# Editing a nanobody against hydroxyisourate hydrolase

Target, hydroxyisourate hydrolase: MNAGISIHVVDVATGKVAEGLTVSVERLKDGNRELTCAGQIAANGLFAELADHSEMFEPGQYEVCLDVADFYRAQGIQLPQVPFLDVLVYRFGLDDPQQHYHLPFKLTAWGLSCFRGGA

Starting binder, a nanobody (VHH): QLQLVESGGGLVQAGGSMRLSCAASGTIDKYVMGWHRQAPGKQRELVARIFGRITFADDSVKGRFTISRDNTKNTVYLQMNSLKVEDTAVYYCAALEPPPSSGPKEPITYWGQGTQVTVSS

Folding the sequences together gives this model.
């Protein structure tokens, strides 16, 4: 795997990848937020746009944002007026940009699992 | 080519509200849309941005300004409440094509021409 960040998302309720899920990656720097990448989960379950940015990751704090509620609404799932997961924010640290940081998200409308892979 | 046209600016008293609109010449679905502002003698700064339903607002406007979009109208809005004199600036609509080619700098792909917002005390 190349150095940098990769993201894979599976909808656990169906066992299928969360194709079309809106995602962004931001770096937190000196009280500011720098948008690193934004796009949608591809048909293979990956956020493919991150591969084009592998050389731009620096040590620091990052946030992944996932538009979980819109993904499930687009699937025809009825959600409460205040959805339990709306825009999900996952903050993590990247210490060594020569390493690969894989983030495998497992989602439902009611929960998530994610921890670093790729090491 | 995406063209962006702002409207809704003008003069408003402090404490007032104003809504800016940005009409795009085409589909905005794939862009990170945003509002930037530039006060006289200052650098242009990000006010708020939106991608899908993922939003960000600068701390100076958080709680007072809300960005939204209507993809069926190819339009982005900035609702500005509790306006302050320091909000006086030219406000620019911006579209960022999410890079494969850009680094963390987030270079804006398209800019509008700007609309003046003047907040009087």
């Amino acid at each position: 795997m190349n150095a940098g960040i990769s993201i894979h998302v599976v909808d656990v309720a169906t066992g299928k990848v969360a194709e079309g899920l809106t995602v962004s990656v931001e770096r937190l720097k000196d009280g500011n937020r720098e948008l690193t990448c934004a796009g949608q989960i591809a048909a293979n379950g990956l956020f493919a746009e991150l591969a084009d940015h592998s050389e731009m990751f620096e040590p620091g704090q990052y946030e992944v944002c996932l538009d979980v509620a819109d993904f499930y609404r687009a699937q025809g799932i009825q959600l409460p007026q205040v959805p339990f997961l709306d825009v999900l924010v996952y903050r993590f640290g990247l210490d060594d940009p020569q390493q690969h940081y894989h983030l495998p998200f497992k989602l439902t409308a009611w929960g998530l699992s994610c921890f670093r892979g790729g090491a | 080519q995406l063209q962006l046209v702002e409207s809704g600016g003008g003069l408003v008293q402090a404490g007032g509200s104003m809504r800016l609109s940005c009409a795009a010449s085409g589909t905005i679905d794939k862009y990170v849309m945003g509002w930037h502002r530039q006060a006289p003698g200052k650098q242009r700064e990000l006010v708020a941005r939106i991608f899908g339903r993922i939003t960000f607002a600068d701390d100076s406007v958080k709680g007072r300004f809300t960005i939204s979009r209507d993809n069926t109208k190819n339009t982005v809005y900035l609702q500005m409440n509790s306006l302050k004199v320091e909000d006086t600036a030219v406000y620019y609509c911006a579209a960022l094509e999410p890079p494969p080619s850009s680094g963390p700098k987030e270079p804006i792909t398209y800019w509008g021409q700007g609309t003046q917002v003047t907040v009087s005390s």

The site lies mainly on the target's β-strands. The binder's CDR2 meets target Thr22, Ala38 and Val87 and the acidic Glu26, Asp67, Asp70 and Asp86. CDR1 touches target Leu35, while CDR3 reaches target His53 and Met56. Numbering is sequential along each chain and follows no antibody scheme.

All complexes are modelled, and every outcome is a prediction drawn from them, not a measurement.

## Round 1: L96Q

L96Q, placed in the starting design, favorably shifts predicted binding. In CDR3, Leu96 only grazes target Leu35, and Gln96 has no steady partner, but binder Pro99 now rests against that leucine. The benefit may come indirectly, through the loop's position. The variant becomes the current lead.

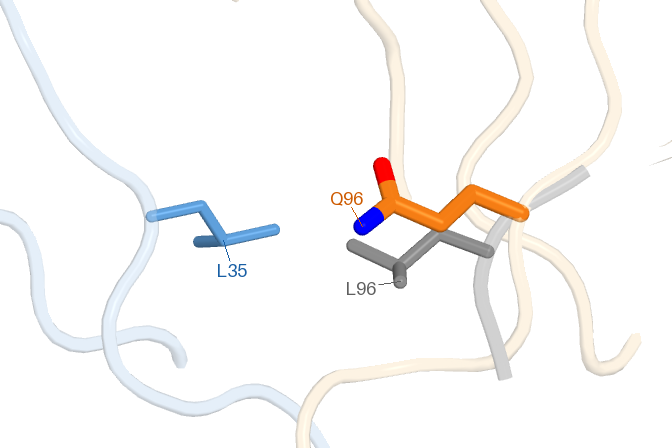
L96Q beside target Leu35, with the old side chain gray, the new one orange and the target blue. Only one of the repeated predictions is pictured each time, with dashes for its possible hydrogen bonds; the text counts only contacts that most of the models share.

## Round 2: S101R

S101R against the current lead is a tie in predicted binding. Serine and arginine at this CDR3 position both just brush target His53, so the added charge apparently finds no partner. The edit is dropped.

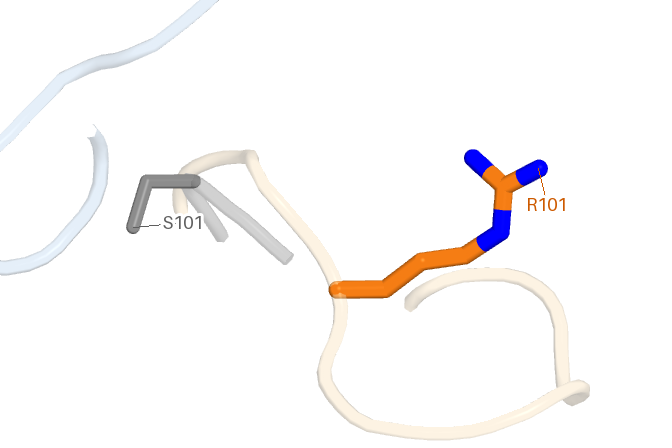
S101R, with the old binder laid onto the new pose and no target residue near enough to draw.

## Round 3: G52D

G52D is predicted to leave the binder holding the target less tightly. In CDR2, Gly52 skims target Asp67, whereas Asp52 contacts and hydrogen-bonds to target Thr22. However, binder Arg53 loses its backbone hydrogen bond to target Asp67. The turn may need glycine's flexibility, or tolerate an acid poorly beside the acidic patch. Gly52 stays.

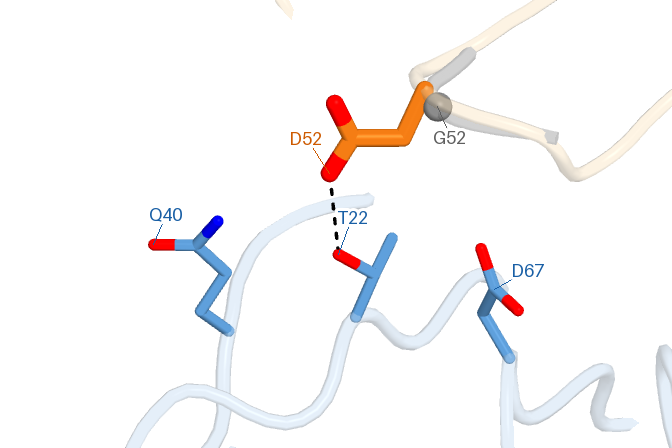
G52D with target Thr22, Gln40 and Asp67.

## Round 4: P100A/S101T/S102G

Relative to the current lead, P100A/S101T/S102G is expected to bind better. This stretch of CDR3 has only glancing contacts beforehand. Now Ala100 lies against target Glu49, while Thr101 hydrogen-bonds to the backbone of target Glu49 and Ala51 and leans on target Leu50 and Phe57. Binder position 102 stays unengaged. Threonine's hydroxyl and methyl suit such a mixed surface, though no edit is tested alone. All three carry forward.

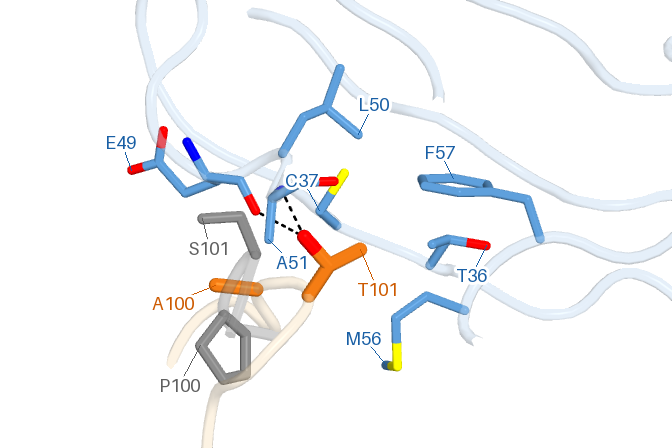
S101T and P100A among target residues including Glu49, Leu50, Ala51 and Phe57.

## Round 5: R49W/F51E

In the R49W/F51E variant, modelled binding is far weaker than in the current lead. In the lead's CDR2, Arg49 forms a salt bridge with target Glu26 and touches target Leu35, while Phe51 covers target Thr22, Ala38 and Gly39. The variant has no reliable pose. Removing a charge pair and putting a carboxylate on a packing surface could both be costly. Neither edit is kept.

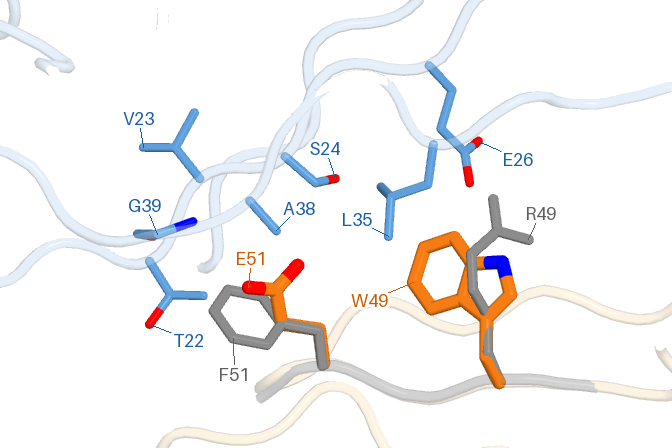
R49W/F51E laid onto the earlier pose, near target Thr22, Glu26, Leu35 and Ala38.

## Round 6: V32Y/F51Y/R53S/I54L

Placed in the current lead, V32Y/F51Y/R53S/I54L shifts predicted binding sharply for the worse. Beforehand, binder Val32 touches target Leu35, binder Phe51 covers target Ala38, binder Arg53 pairs with target Asp70 and Asp86, and binder Ile54 fits against target Cys65 and Val87. The variant cannot be placed with confidence. Lost charge pairing and crowding are plausible causes, but cannot be separated. The lead stands.

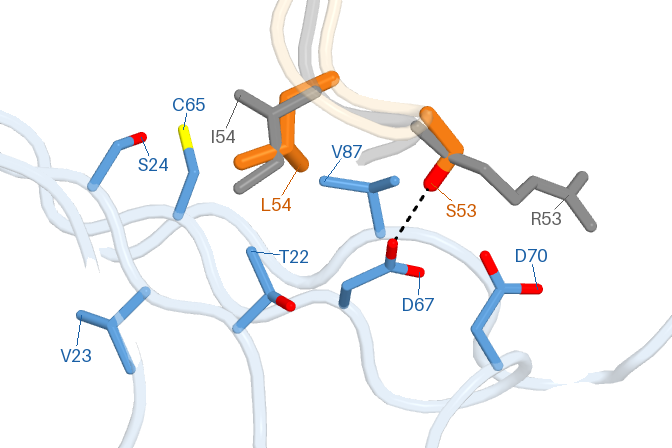
R53S and I54L near target Cys65, Asp67, Asp70 and Val87.

## Round 7: P98V/T101A

P98V/T101A against the current lead gives a large predicted advantage to the lead. Val98 meets target Ala38 just as proline does. Ala101 touches target Glu49 but lacks threonine's hydrogen bonds and its packing with target Leu50 and Phe57. Binder Arg49, Arg53 and Pro99 also lose contacts. Losing the hydroxyl, proline's rigidity or both may loosen CDR3. The pair is discarded.

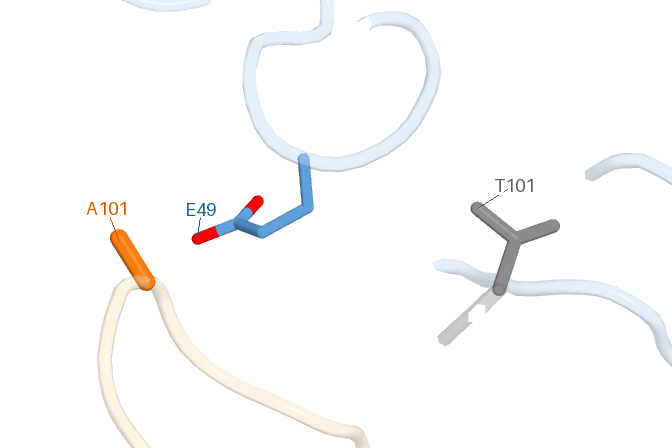
T101A beside target Glu49, with the old binder laid onto the new pose.

## Round 8: F51Y/P98T/P99K/K105V

F51Y/P98T/P99K/K105V is expected to tighten binding. Tyr51 keeps phenylalanine's packing and adds a hydrogen bond to the backbone of target Gly39. Thr98 stays on target Ala38. Lys99 gives up proline's place along target Leu35 to Ala38 and meets target Glu49. Val105, replacing an unengaged lysine, takes over that strand and pairs with the backbone of target Thr36.

The pose shifts, and binder Ala100 and Thr101 leave target Glu49 for backbone bonds with target Gln40 and Ala48. Credit belongs to the set, which becomes the current lead.

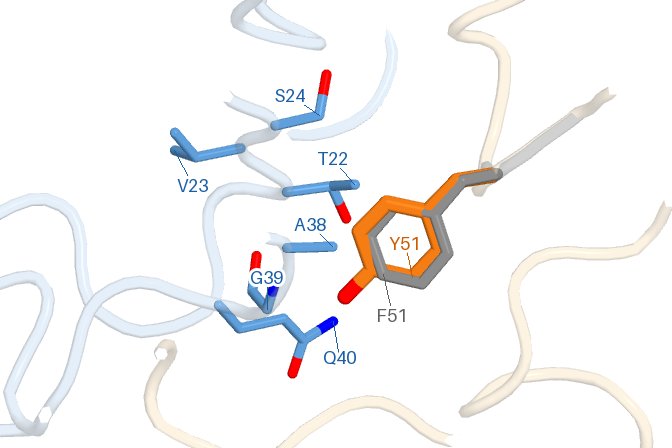
F51Y with target Thr22, Ala38, Gly39 and Gln40.

## Round 9: P104S/T109I

Relative to the current lead, P104S/T109I is predicted to bind better. Ser104 loses proline's contact with target His53 and Met56, and binder position 109 has no steady contact before or after, so direct contacts do not explain the gain.

The pose moves again. Binder Gln96 reaches target Leu35, binder Thr98 pairs with the backbone of target Ala38, and binder Ala100 trades target Gln40 for Met56. This reseating may outweigh losses such as the backbone bond from binder Arg53 to target Asp67. Both CDR3 edits are kept.

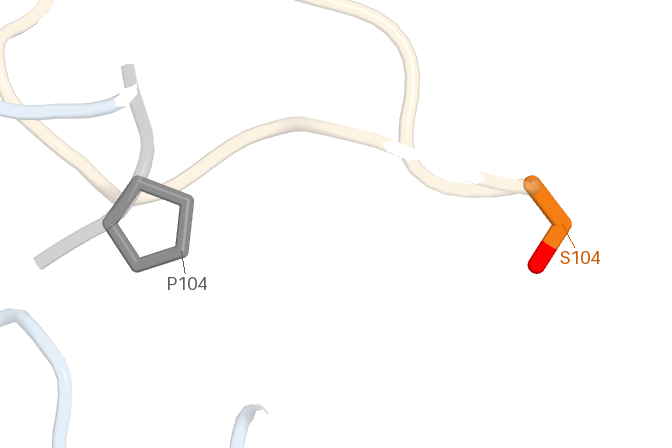
P104S, with the old binder laid onto the new pose and no target residue within drawing range.

## Round 10: R53Y/I54T/F56D/A100H

With R53Y/I54T/F56D/A100H, computed binding is much weaker than in the current lead. The edits remove the charge that pairs with target Asp67 and Asp86, make the side chain on target Val23 and Val87 more polar, remove the ring on target Arg33, and enlarge the residue facing target His53 and Met56. No trustworthy pose emerges, so any of these could matter. None is kept.

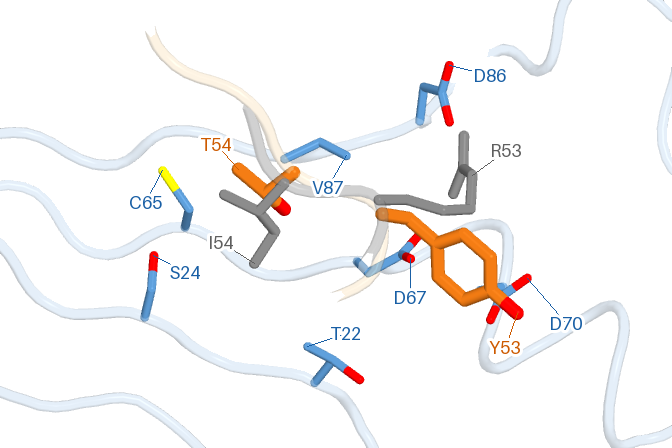
I54T and R53Y laid onto the earlier pose, near target Cys65, Asp67, Asp86 and Val87.

## Round 11: V32A

V32A, placed in the current lead, favorably shifts modelled binding. In CDR1, Val32 presses on target Leu35, which Ala32 hardly reaches. Meanwhile binder Thr98 gains a hydrogen bond to the backbone of target Ala38. The smaller side chain may give CDR3 room to settle on the strand. Ala32 carries forward.

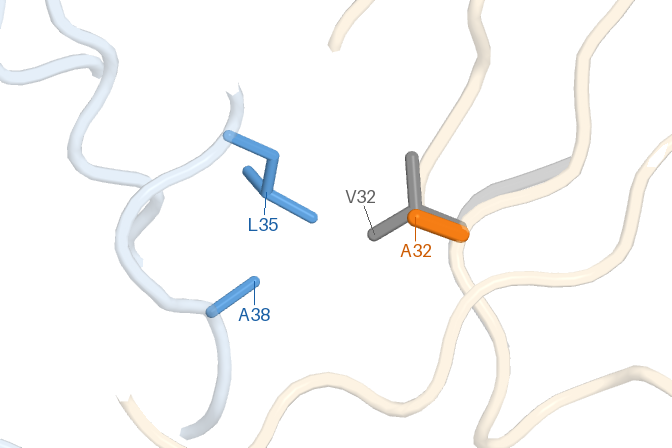
V32A with target Leu35 and Ala38.

## Round 12: V105K

V105K against the current lead gives the predicted advantage to the lead. By now Val105 only brushes target Met56, as does the restored lysine. The losses lie elsewhere: binder Ala100 leaves target Met56, and binder Thr101 loses the backbone pairing and packing it now has with target Thr36. Valine seems to support the loop's shape, and it stays.

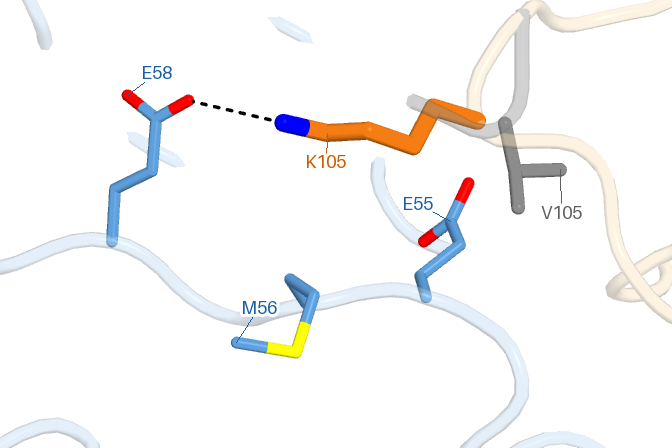
V105K with target Glu55, Met56 and Glu58.

## Round 13: Y51F/A57Y/A100P/G102S

Y51F/A57Y/A100P/G102S is predicted to loosen binding. Phe51 keeps the ring contacts but lacks tyrosine's hydrogen bonds to target Gly39 and Gln40. Pro100 retains alanine's packing and adds a backbone bond to target His53, while binder positions 57 and 102 still make little or no contact. CDR3 also loses its backbone pairing with target Thr36 and Met56. Either the missing hydroxyl or a stiffer loop could be responsible. The lead is unchanged.

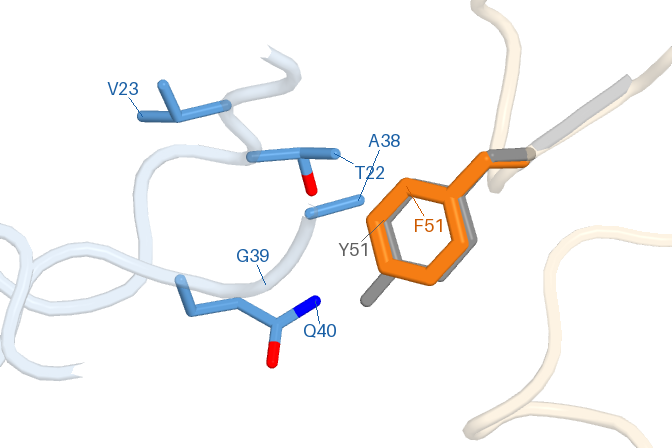
Y51F with target Thr22, Ala38, Gly39 and Gln40.

## Round 14: I54G/G103K/V105L

Relative to the current lead, I54G/G103K/V105L is expected to bind far worse. Ile54 fits among target Thr22, Val23, Cys65 and Val87, whereas Gly54 only skims target Asp67 and Val87. Lys103 keeps the backbone pairing with target Met56, which Leu105 also contacts. Binder Arg53 moves a salt bridge from target Asp67 to Asp70, and binder Thr101 loses packing with target Thr36. The vacated hydrophobic patch is a likely but unisolated cause. The set is dropped.

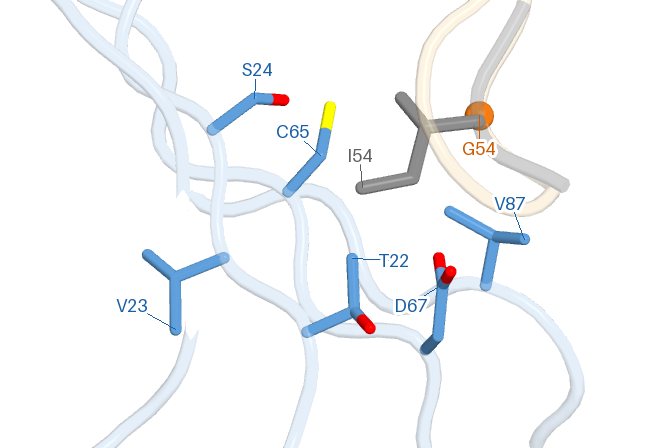
I54G with target Thr22, Val23, Cys65 and Val87.

## Round 15: F56Q/Q96Y/A100V

In the F56Q/Q96Y/A100V variant, predicted binding is far weaker than in the current lead. Gln56 keeps phenylalanine's contact with target Arg33, adds a hydrogen bond to it and reaches target Glu26. But Tyr96 loses glutamine's bond to the backbone of target Leu35, and Val100 loses target Met56. Binder Thr101 comes off target Thr36, and binder Tyr51 loses its bond to target Gln40. Added bulk may unseat CDR3. The lead stands.

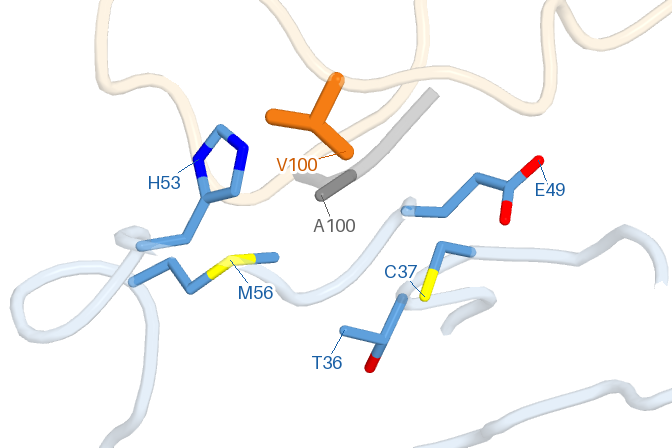
A100V near target Thr36, Glu49, His53 and Met56.

## Round 16: Y51H

Placed in the current lead, Y51H shifts computed binding strongly for the worse. His51 retains only target Ala38, losing tyrosine's packing with target Thr22 and Gly39 and its hydrogen bonds to target Gly39 and Gln40. The smaller, more polar ring seems unable to span this surface. Tyr51 stays.

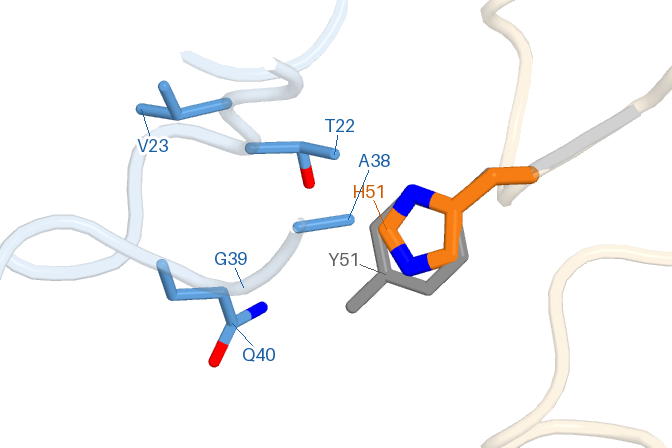
Y51H with target Thr22, Ala38, Gly39 and Gln40.

## Round 17: Y51F/K99Y/T101S

Y51F/K99Y/T101S against the current lead gives a wide predicted advantage to the lead. Phe51 again packs without hydrogen-bonding, and Tyr99, like lysine, only grazes the target. Ser101 loses threonine's hold on target Thr36, while binder Ala100 and Gly103 lose contacts with target Met56. Threonine's methyl may help seat the loop, though the edits are not separated. None carries forward.

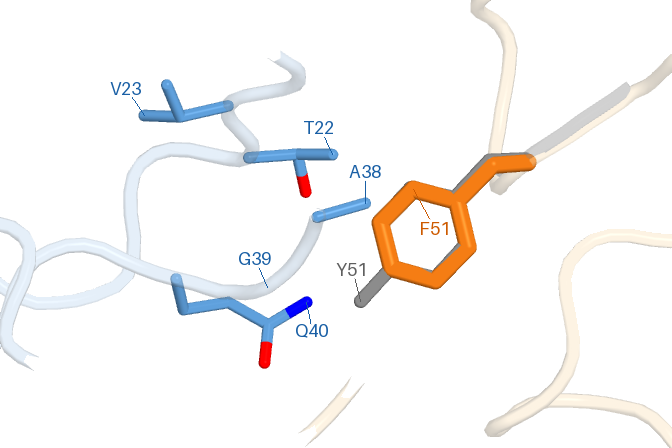
Y51F beside target Thr22, Val23, Ala38, Gly39 and Gln40.

## The resulting design

The best design carries V32A/F51Y/L96Q/P98T/P99K/P100A/S101T/S102G/P104S/K105V/T109I. It is predicted to bind far better than the start, with a confidently modelled interface.

Final sequence: QLQLVESGGGLVQAGGSMRLSCAASGTIDKYAMGWHRQAPGKQRELVARIYGRITFADDSVKGRFTISRDNTKNTVYLQMNSLKVEDTAVYYCAAQETKATGGSVEPIIYWGQGTQVTVSS

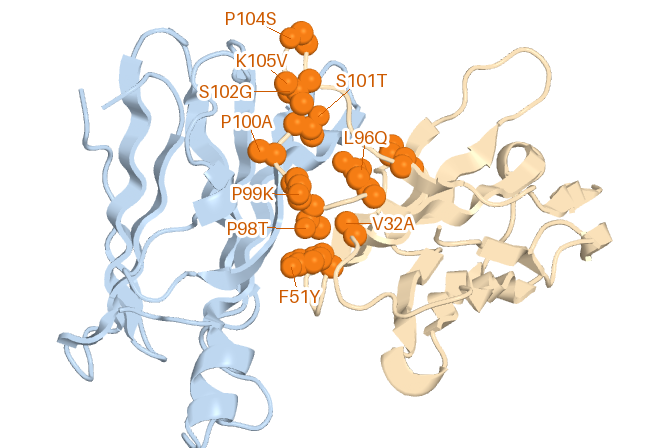
The final complex, with the target pale blue, the binder pale orange and side chains that differ from the start as orange spheres.

## What this target wants

In CDR2, the predictions favor tyrosine at binder position 51, with its ring over target Thr22, Ala38 and Gly39 and its hydroxyl reaching target Gly39 and Gln40. They also favor glycine at binder position 52. Arg49 and Arg53 complement the target's acids, hydrophobic Ile54 covers the patch around target Val87, and Phe56 lies on target Arg33, although these four are tested only in combined edits.

In CDR3, the predictions favor a loop that hydrogen-bonds to the target's backbone. Polar Gln96, Thr98 and Thr101 follow the strand from target Leu35 to Ala38, while the binder's small Ala100 and Gly103 meet target Met56. Binder Ala32 and Val105 appear to support this arrangement despite little direct contact.

The predictions disfavor histidine at binder position 51, aspartate at 52 and lysine at 105, along with combinations that strip CDR2 of its arginines or hydrophobic packing. They also weigh against edits that pull CDR3 off the strand, even when those edits add a contact elsewhere.